A protein surface that mixes charged, polar and greasy side chains poses a chemical problem: a binder has to cover the greasy ones while compensating every polar group that it strips of water. Our target, the Veg protein from Weissella, offered such a mixture, spread over helices, strands and loops.

Target sequence: MPLELNEIKQQLDDHLGQQITLVTHESRHRTIEHQAIVRETFPAVFVLDLEQTGHEFDRASFSYTDILTENIEITFS

Starting nanobody: QVQLQESGGGLVQAGDSLRLSCAASGRTSSIAYMGWFRQAPGKEREFVAGIRRRGGSTHYADFVKGRFTISRDNVKNTVYLQMNSLKPEDTAVYYCAASLLIPETGDEKDYNYWGQGTQVTVSS

Predicted starting complex, target first:
């Protein structure tokens, strides 16, 4: 795992169980902001619980590379 | 792998201005946010200002009160802190910091890379 990916994993480990903001790019011109909770970090992927309408959560996984390629953005709060 | 190098510190008189620079080198395209912290002797390091790479939005600590301005030169991968109306209370070592994720601005653990610091001394 490249050094940057290890650093990203460590930061997400430090925020396990905490609320964060996730931005995804659904298309070239569409972005969606989600409130999410950091659930798990694995060597290659991490898992978020994404808040949905009505206080329901959907579990989703992403690669740490998705952050480096800017396919998603993570903001700590 | 990112290296940060601050410059522009020095000794000035109260009321003077200084411009700090932070040059980033290495894999700089992965940086999402850059900012400045400062640490006075005997005090904890505190957030001063920060700027997002994408969109360029800025954030400032309350004590700045419009006296400092952060800006970015995307071509040079350099962030600047223009410090105006300096006060003796601004005396500190100023550190540049960079993060791969958008940080909670005052939370040092959210920043991945740190410069070595540049001394700013403001005499009365």
């Amino acid at each position: 795992m490249p050094l940057e990916l290890n650093e990203i994993k460590q930061q997400l480990d430090d925020h396990l169980g905490q609320q964060i903001t996730l931005v995804t790019h659904e298309s070239r011109h569409r972005t969606i902001e989600h409130q999410a909770i950091v659930r798990e970090t694995f060597p290659a992927v991490f898992v978020l619980d994404l808040e949905q309408t009505g206080h329901e959560f959907d579990r989703a996984s992403f690669s740490y590379t998705d952050i480096l390629t800017e396919n998603i953005e993570i903001t700590f709060s | 792998q990112v290296q940060l190098q601050e410059s522009g510190g020095g000794l000035v008189q109260a009321g003077d201005s200084l411009r700090l620079s932070c040059a980033a080198s290495g894999r700089t395209s992965s940086i999402a946010y850059m900012g400045w912290f400062r640490q006075a002797p005997g005090k904890e390091r505190e957030f001063v200002a920060g700027i997002r790479r994408r969109g360029g939005s800025t954030h400032y600590a309350d004590f700045v009160k419009g006296r400092f301005t952060i800006s970015r030169d995307n071509v040079k991968n350099t962030v600047y802190l223009q410090m105006n109306s300096l006060k003796p209370e601004d005396t500190a070592v100023y550190y540049c910091a960079a993060s791969l994720l958008i940080p909670e601005t005052g939370d040092e653990k959210d920043y991945n890379y740190w410069g070595q610091g540049t001394q700013v001394t403001v005499s009365s």

Every structure and binding outcome here was a prediction from modelled complexes, with nothing measured. Residues were numbered straight along each chain, without an antibody numbering scheme. Each mutant was built on the baseline, the best design up to that point, and compared with it. The starting nanobody had no reliable pose on the target.

## Mutant 1

With R27K+I102T+Y113V, the predicted affinity of the binder for the target fell. The first mutation lay in CDR1, the others in CDR3. Neither design docked convincingly, so no contacts could explain the drop, and the baseline stayed.

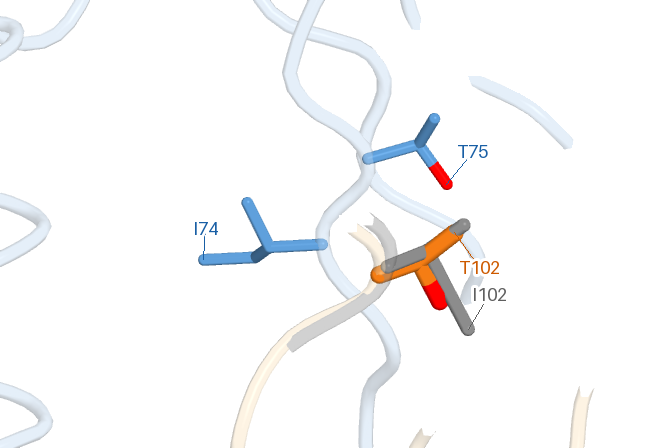
I102T near target I74 and T75, with the old side chain gray, the new one orange and target residues blue. Here and below, any dashes link polar atoms that lie close in one sampled model; the text counts only contacts that most of the models share.

## Mutant 2

For S29R+L100I+Y113R, the affinity prediction came out about level. Adding arginines to CDR1 and CDR3 and moving the branch in side chain 100 still produced no dependable pose, so we kept the starting design.

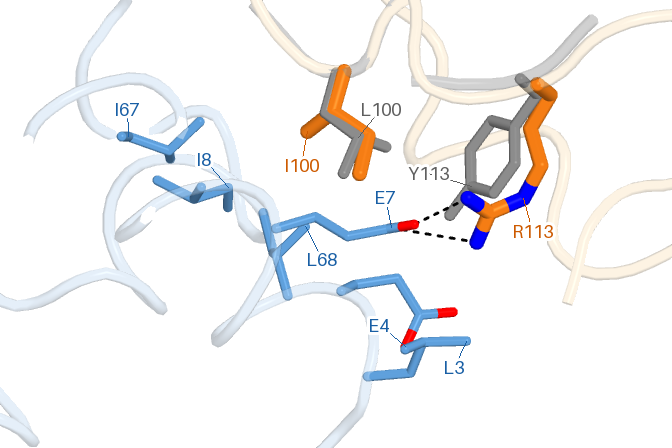
L100I and Y113R with target L3, E4, E7, I8, I67 and L68.

## Mutant 3

The effect of D110F+N112L on predicted binding was strongly positive. Two polar CDR3 residues became hydrophobic, and a credible complex emerged. Binder F110 lay against target Q11, H15 and F76, while binder L112 met L3, E4 and E7 on the target's helix. Burying these side chains probably cost less than dehydrating aspartate and asparagine, though neither mutation was tested alone. This became the baseline.

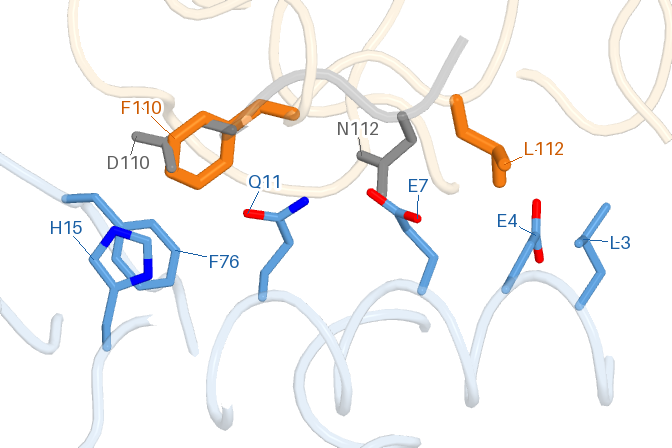
D110F and N112L with target L3, E4, E7, Q11, H15 and F76.

## Mutant 4

I102Q was predicted to make a much worse binder. In CDR3, I102 had rested against target E73, I74 and T75, and its backbone had hydrogen-bonded to those of I74 and F76, like an added strand. With glutamine the pose became uncertain. Glutamine has the same backbone groups, so the hydrophobic, β-branched side chain of isoleucine probably helped hold that pairing.

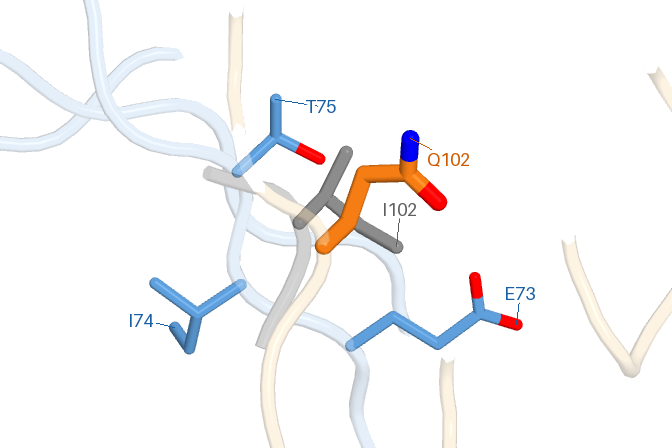
I102Q beside target E73, I74 and T75.

## Mutant 5

With R54Y+L112N, predicted affinity fell sharply. In CDR2, R54 had formed salt bridges with target E70 and E73, and had both touched and hydrogen-bonded to H25. The mutant gave up that positive charge along with the leucine against the target helix, and no longer docked reliably. Either loss could have been responsible.

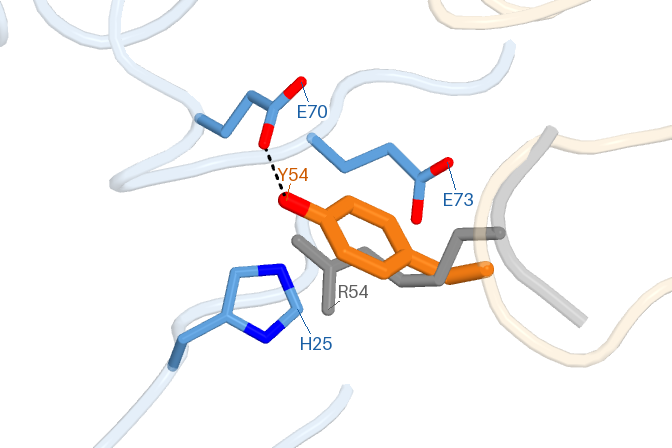
R54Y with target H25, E70 and E73.

## Mutant 6

For P103V, the affinity prediction went up. Valine, like proline, only grazed target F76, but its CDR3 neighbours gained: S99 and the backbone of L100 hydrogen-bonded to target Q11, and L101 reached target L12. Meanwhile binder S30 lost its hydrogen bond to target E4, and binder R54 left H25. Removing the proline ring plausibly let the loop settle better. We carried V103 forward.

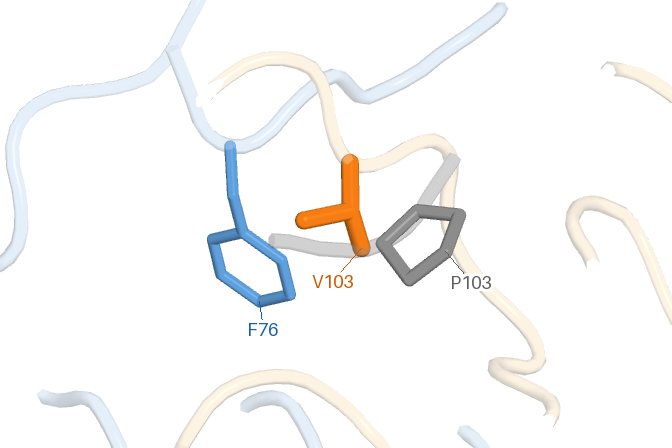
P103V next to target F76.

## Mutant 7

The effect of R53W+E104D+E108D on predicted binding was roughly neutral. Positions 53 in CDR2 and 108 in CDR3 made no lasting target contact before or after. The shorter D104 kept the contact with target T75 and the backbone hydrogen bond to F76, and also touched S77. The baseline stood.

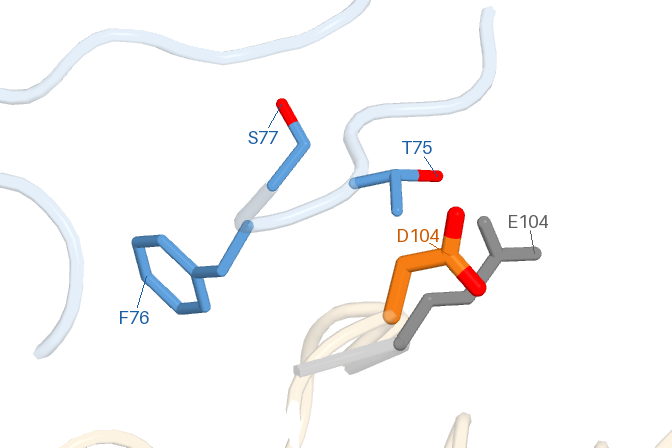
E104D with target T75, F76 and S77.

## Mutant 8

L100H+L101T+I102F was expected to bind far worse. These mutations replaced a run of aliphatic residues in CDR3. L100 had covered target E7 and I8, L101 had nestled among Q11, L12, I67, I74 and F76, and I102 had paired with the strand. No trustworthy pose remained. Added polarity and altered shape probably spoiled the fit, but the three effects could not be separated.

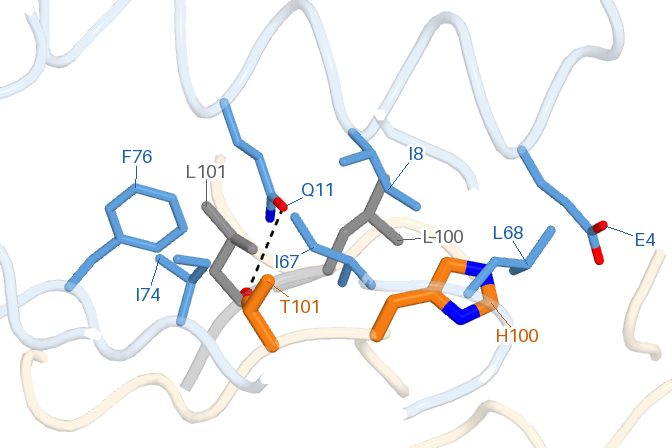
L101T and L100H with target E4, I8, Q11, I67, L68, I74 and F76.

## Mutant 9

With R53W alone, predicted affinity stayed about where it was. Neither arginine nor tryptophan engaged the target steadily from this CDR2 position, which probably explained why so drastic a chemical change mattered so little. It was not kept.

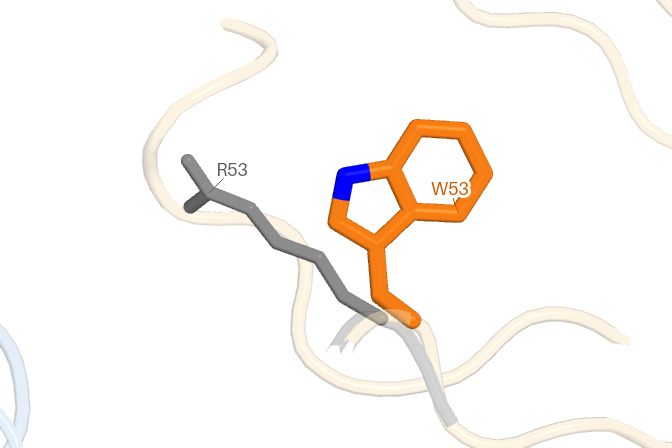
R53W, with no target residue close enough to be drawn.

## Mutant 10

For E108D alone, the affinity prediction was essentially flat. The mutation kept the charge and removed one methylene from a CDR3 side chain that held no steady contact in either form. The baseline was unchanged.

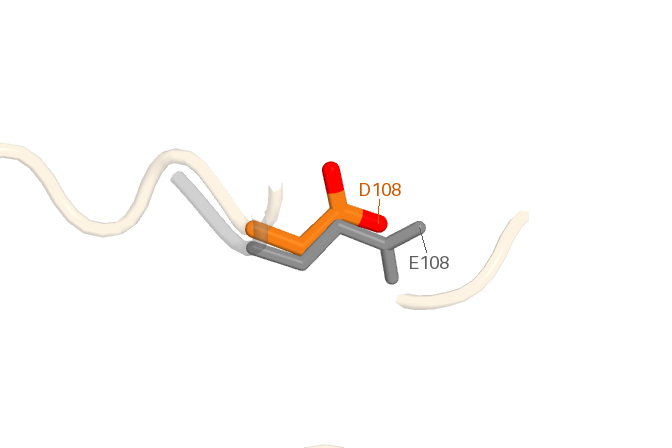
E108D, with no target residue near enough to show.

## Mutant 11

The effect of S29G+Y33S+E104D on predicted binding was positive. In CDR1, glycine gave up the faint contact of S29 with target E4, and position 33 had no steady contact either way. D104 held target T75 and F76 as glutamate had. Elsewhere, the backbone of binder Q1 gained a hydrogen bond to target E7, while binder R52 lost a salt bridge to E73. These contacts did not clearly explain the gain. All three mutations entered the baseline.

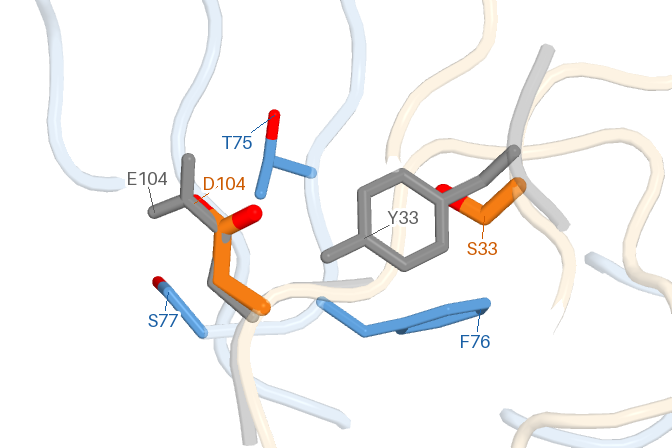
E104D and Y33S, with target T75, F76 and S77.

## Mutant 12

S30K+L101K was predicted to be a much poorer binder, and its pose was unresolved. In CDR1, S30 had only brushed target E4 and L68, whereas L101 had sat among hydrophobic L12, I67, I74 and F76. Burying a lysine charge there was the likelier cause, although the mutations were not separated.

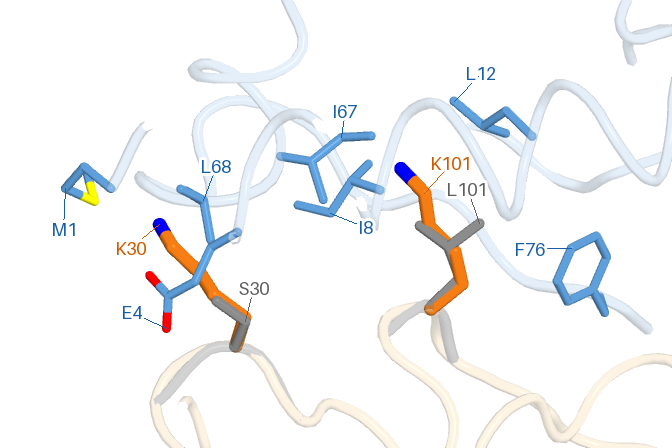
L101K and S30K, laid onto the earlier design's pose, with target M1, E4, I8, L12, I67, L68 and F76.

## Mutant 13

With F110Y, predicted affinity dropped steeply. Binder F110 had pressed its ring against target H15, Q18 and F76, with a backbone hydrogen bond to Q11. One added hydroxyl left the complex without a convincing pose, suggesting a site with little tolerance for extra bulk or polarity.

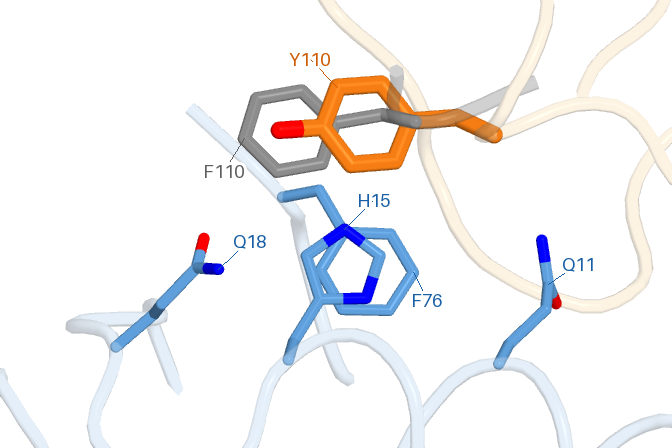
F110Y with target Q11, H15, Q18 and F76.

## Mutant 14

For D104E+K109G+F110Y, the affinity prediction was far lower. This CDR3 mutant did dock. Y110 kept its contacts with target Q11, H15 and F76 and hydrogen-bonded to Q18, and E104 behaved like aspartate. G109, however, lost the backbone hydrogen bond that K109 had made to target H15. Binder R52 regained target E73, and binder L112 and Y113 packed against E7, yet these extra contacts brought no rescue. Tyrosine was a suspect, given its result alone, and glycine may also have loosened the loop.

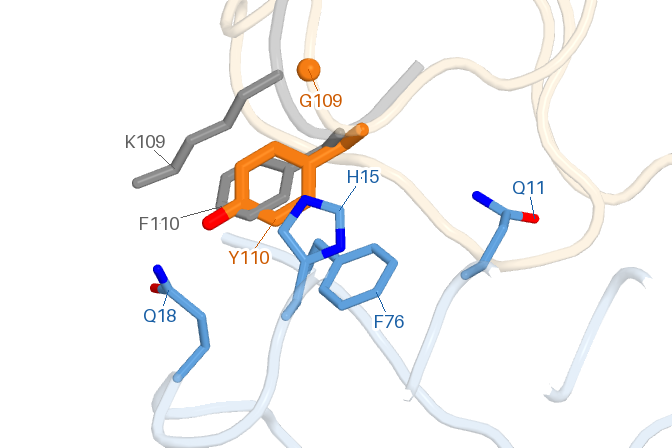
F110Y and K109G with target Q11, H15, Q18 and F76.

## Mutant 15

The effect of F110E on predicted binding was strongly negative, and no reliable pose survived. Glutamate removed the ring that had met target H15, Q18 and F76 and put a charge in its place. As with tyrosine, the site appeared to prefer an entirely nonpolar side chain.

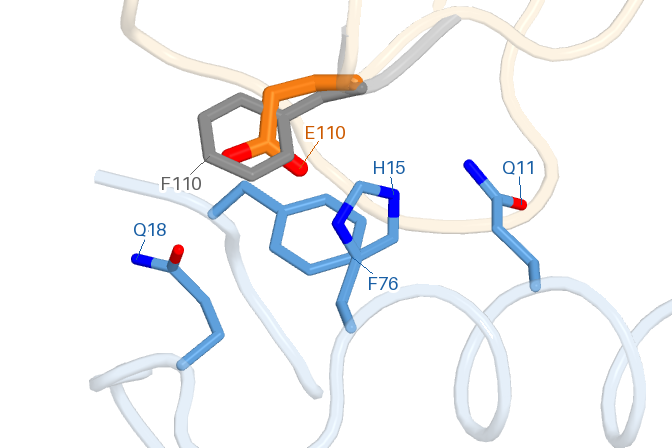
F110E, laid onto the earlier design's pose, with target Q11, H15, Q18 and F76.

## Mutant 16

S99G+L101I+I102N was expected to bind much more weakly, and it failed to dock with any certainty. It removed the serine that had hydrogen-bonded to target Q11, reshaped the leucine in the hydrophobic patch and placed an amide against the strand. That last change echoed I102Q, but any of the three could have contributed.

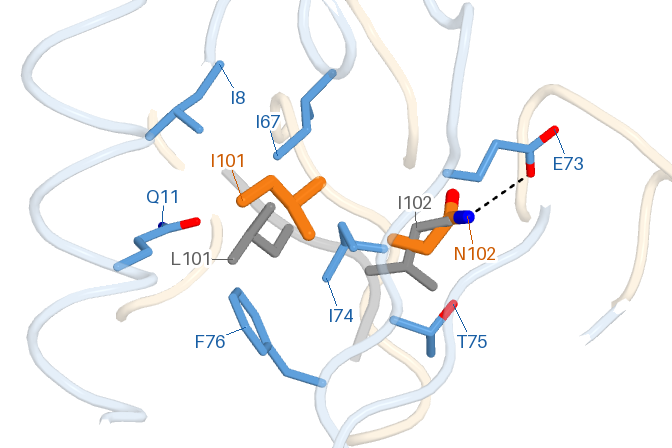
L101I and I102N with target I8, Q11, I67, E73, I74, T75 and F76.

## Mutant 17

With L100M, predicted affinity hardly moved. Methionine kept the contact with target E7 and the backbone hydrogen bond to Q11 but lost I8, and binder Q1 lost its bond to E7. This CDR3 position seemed to accept another flexible hydrophobic side chain. The baseline retained leucine.

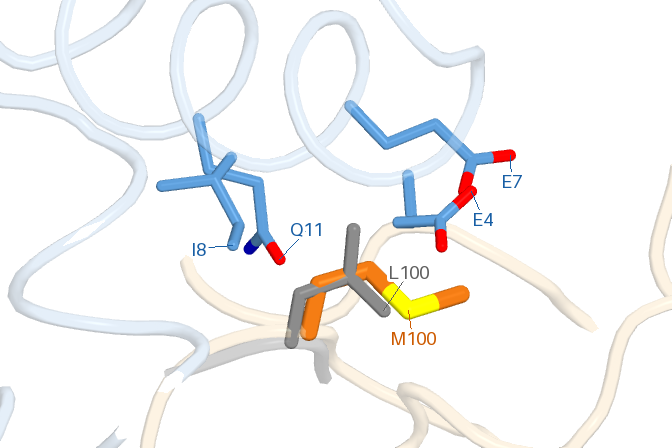
L100M with target E4, E7, I8 and Q11.

## Mutant 18

For L100M+D104N+Y113D, the affinity prediction plunged, and the pose was no longer dependable. Methionine alone had been tolerated, which pointed to the other two mutations. Binder Y113 had hydrogen-bonded to target E7, which an aspartate would probably repel. D104N removed a charge beside target T75, and its share remained unknown.

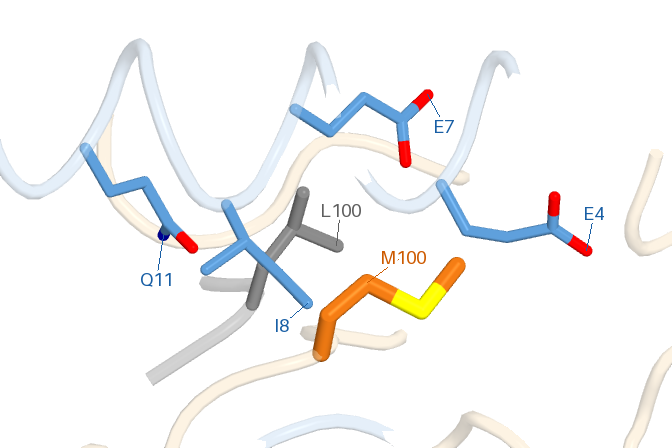
L100M from this triple mutant, with target E4, E7, I8 and Q11.

## What the predictions favored

The best design was mutant 11, carrying S29G+Y33S+P103V+E104D+D110F+N112L. It was predicted to bind far better than the start, with moderate confidence in its interface.

Final sequence: QVQLQESGGGLVQAGDSLRLSCAASGRTGSIASMGWFRQAPGKEREFVAGIRRRGGSTHYADFVKGRFTISRDNVKNTVYLQMNSLKPEDTAVYYCAASLLIVDTGDEKFYLYWGQGTQVTVSS

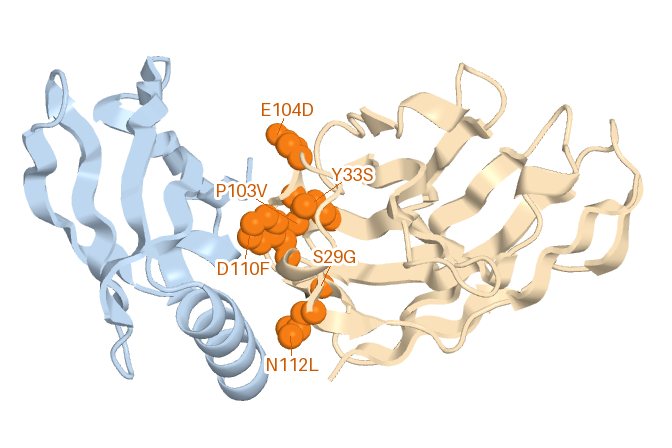
The whole final complex, with the target pale blue, the binder pale orange and side chains that differ from the start as orange spheres.

The predictions favored a CDR3 that bridged the target's helix and strand. They favored leucine or methionine at 100 beside target E7, leucine at 101 among target L12, I67, I74 and F76, and isoleucine at 102 along the strand. Valine did better than proline at 103, and either acid served at 104, whose backbone bonded to target F76. Position 110 called for phenylalanine against target H15, Q18 and F76. L112 arrived with it, but held no steady contact in the final model.

Around this core, binder S99 hydrogen-bonded to target Q11, the K109 backbone to H15 and Y113 to E7, while R54 formed a salt bridge with E70. The clearest things to avoid were glutamine at 102 and tyrosine or glutamate at 110. Combined mutants also argued, less directly, against a polar residue at 101 or an acid at 113. This target appeared to want closely fitting hydrophobic side chains, held in register by backbone hydrogen bonds.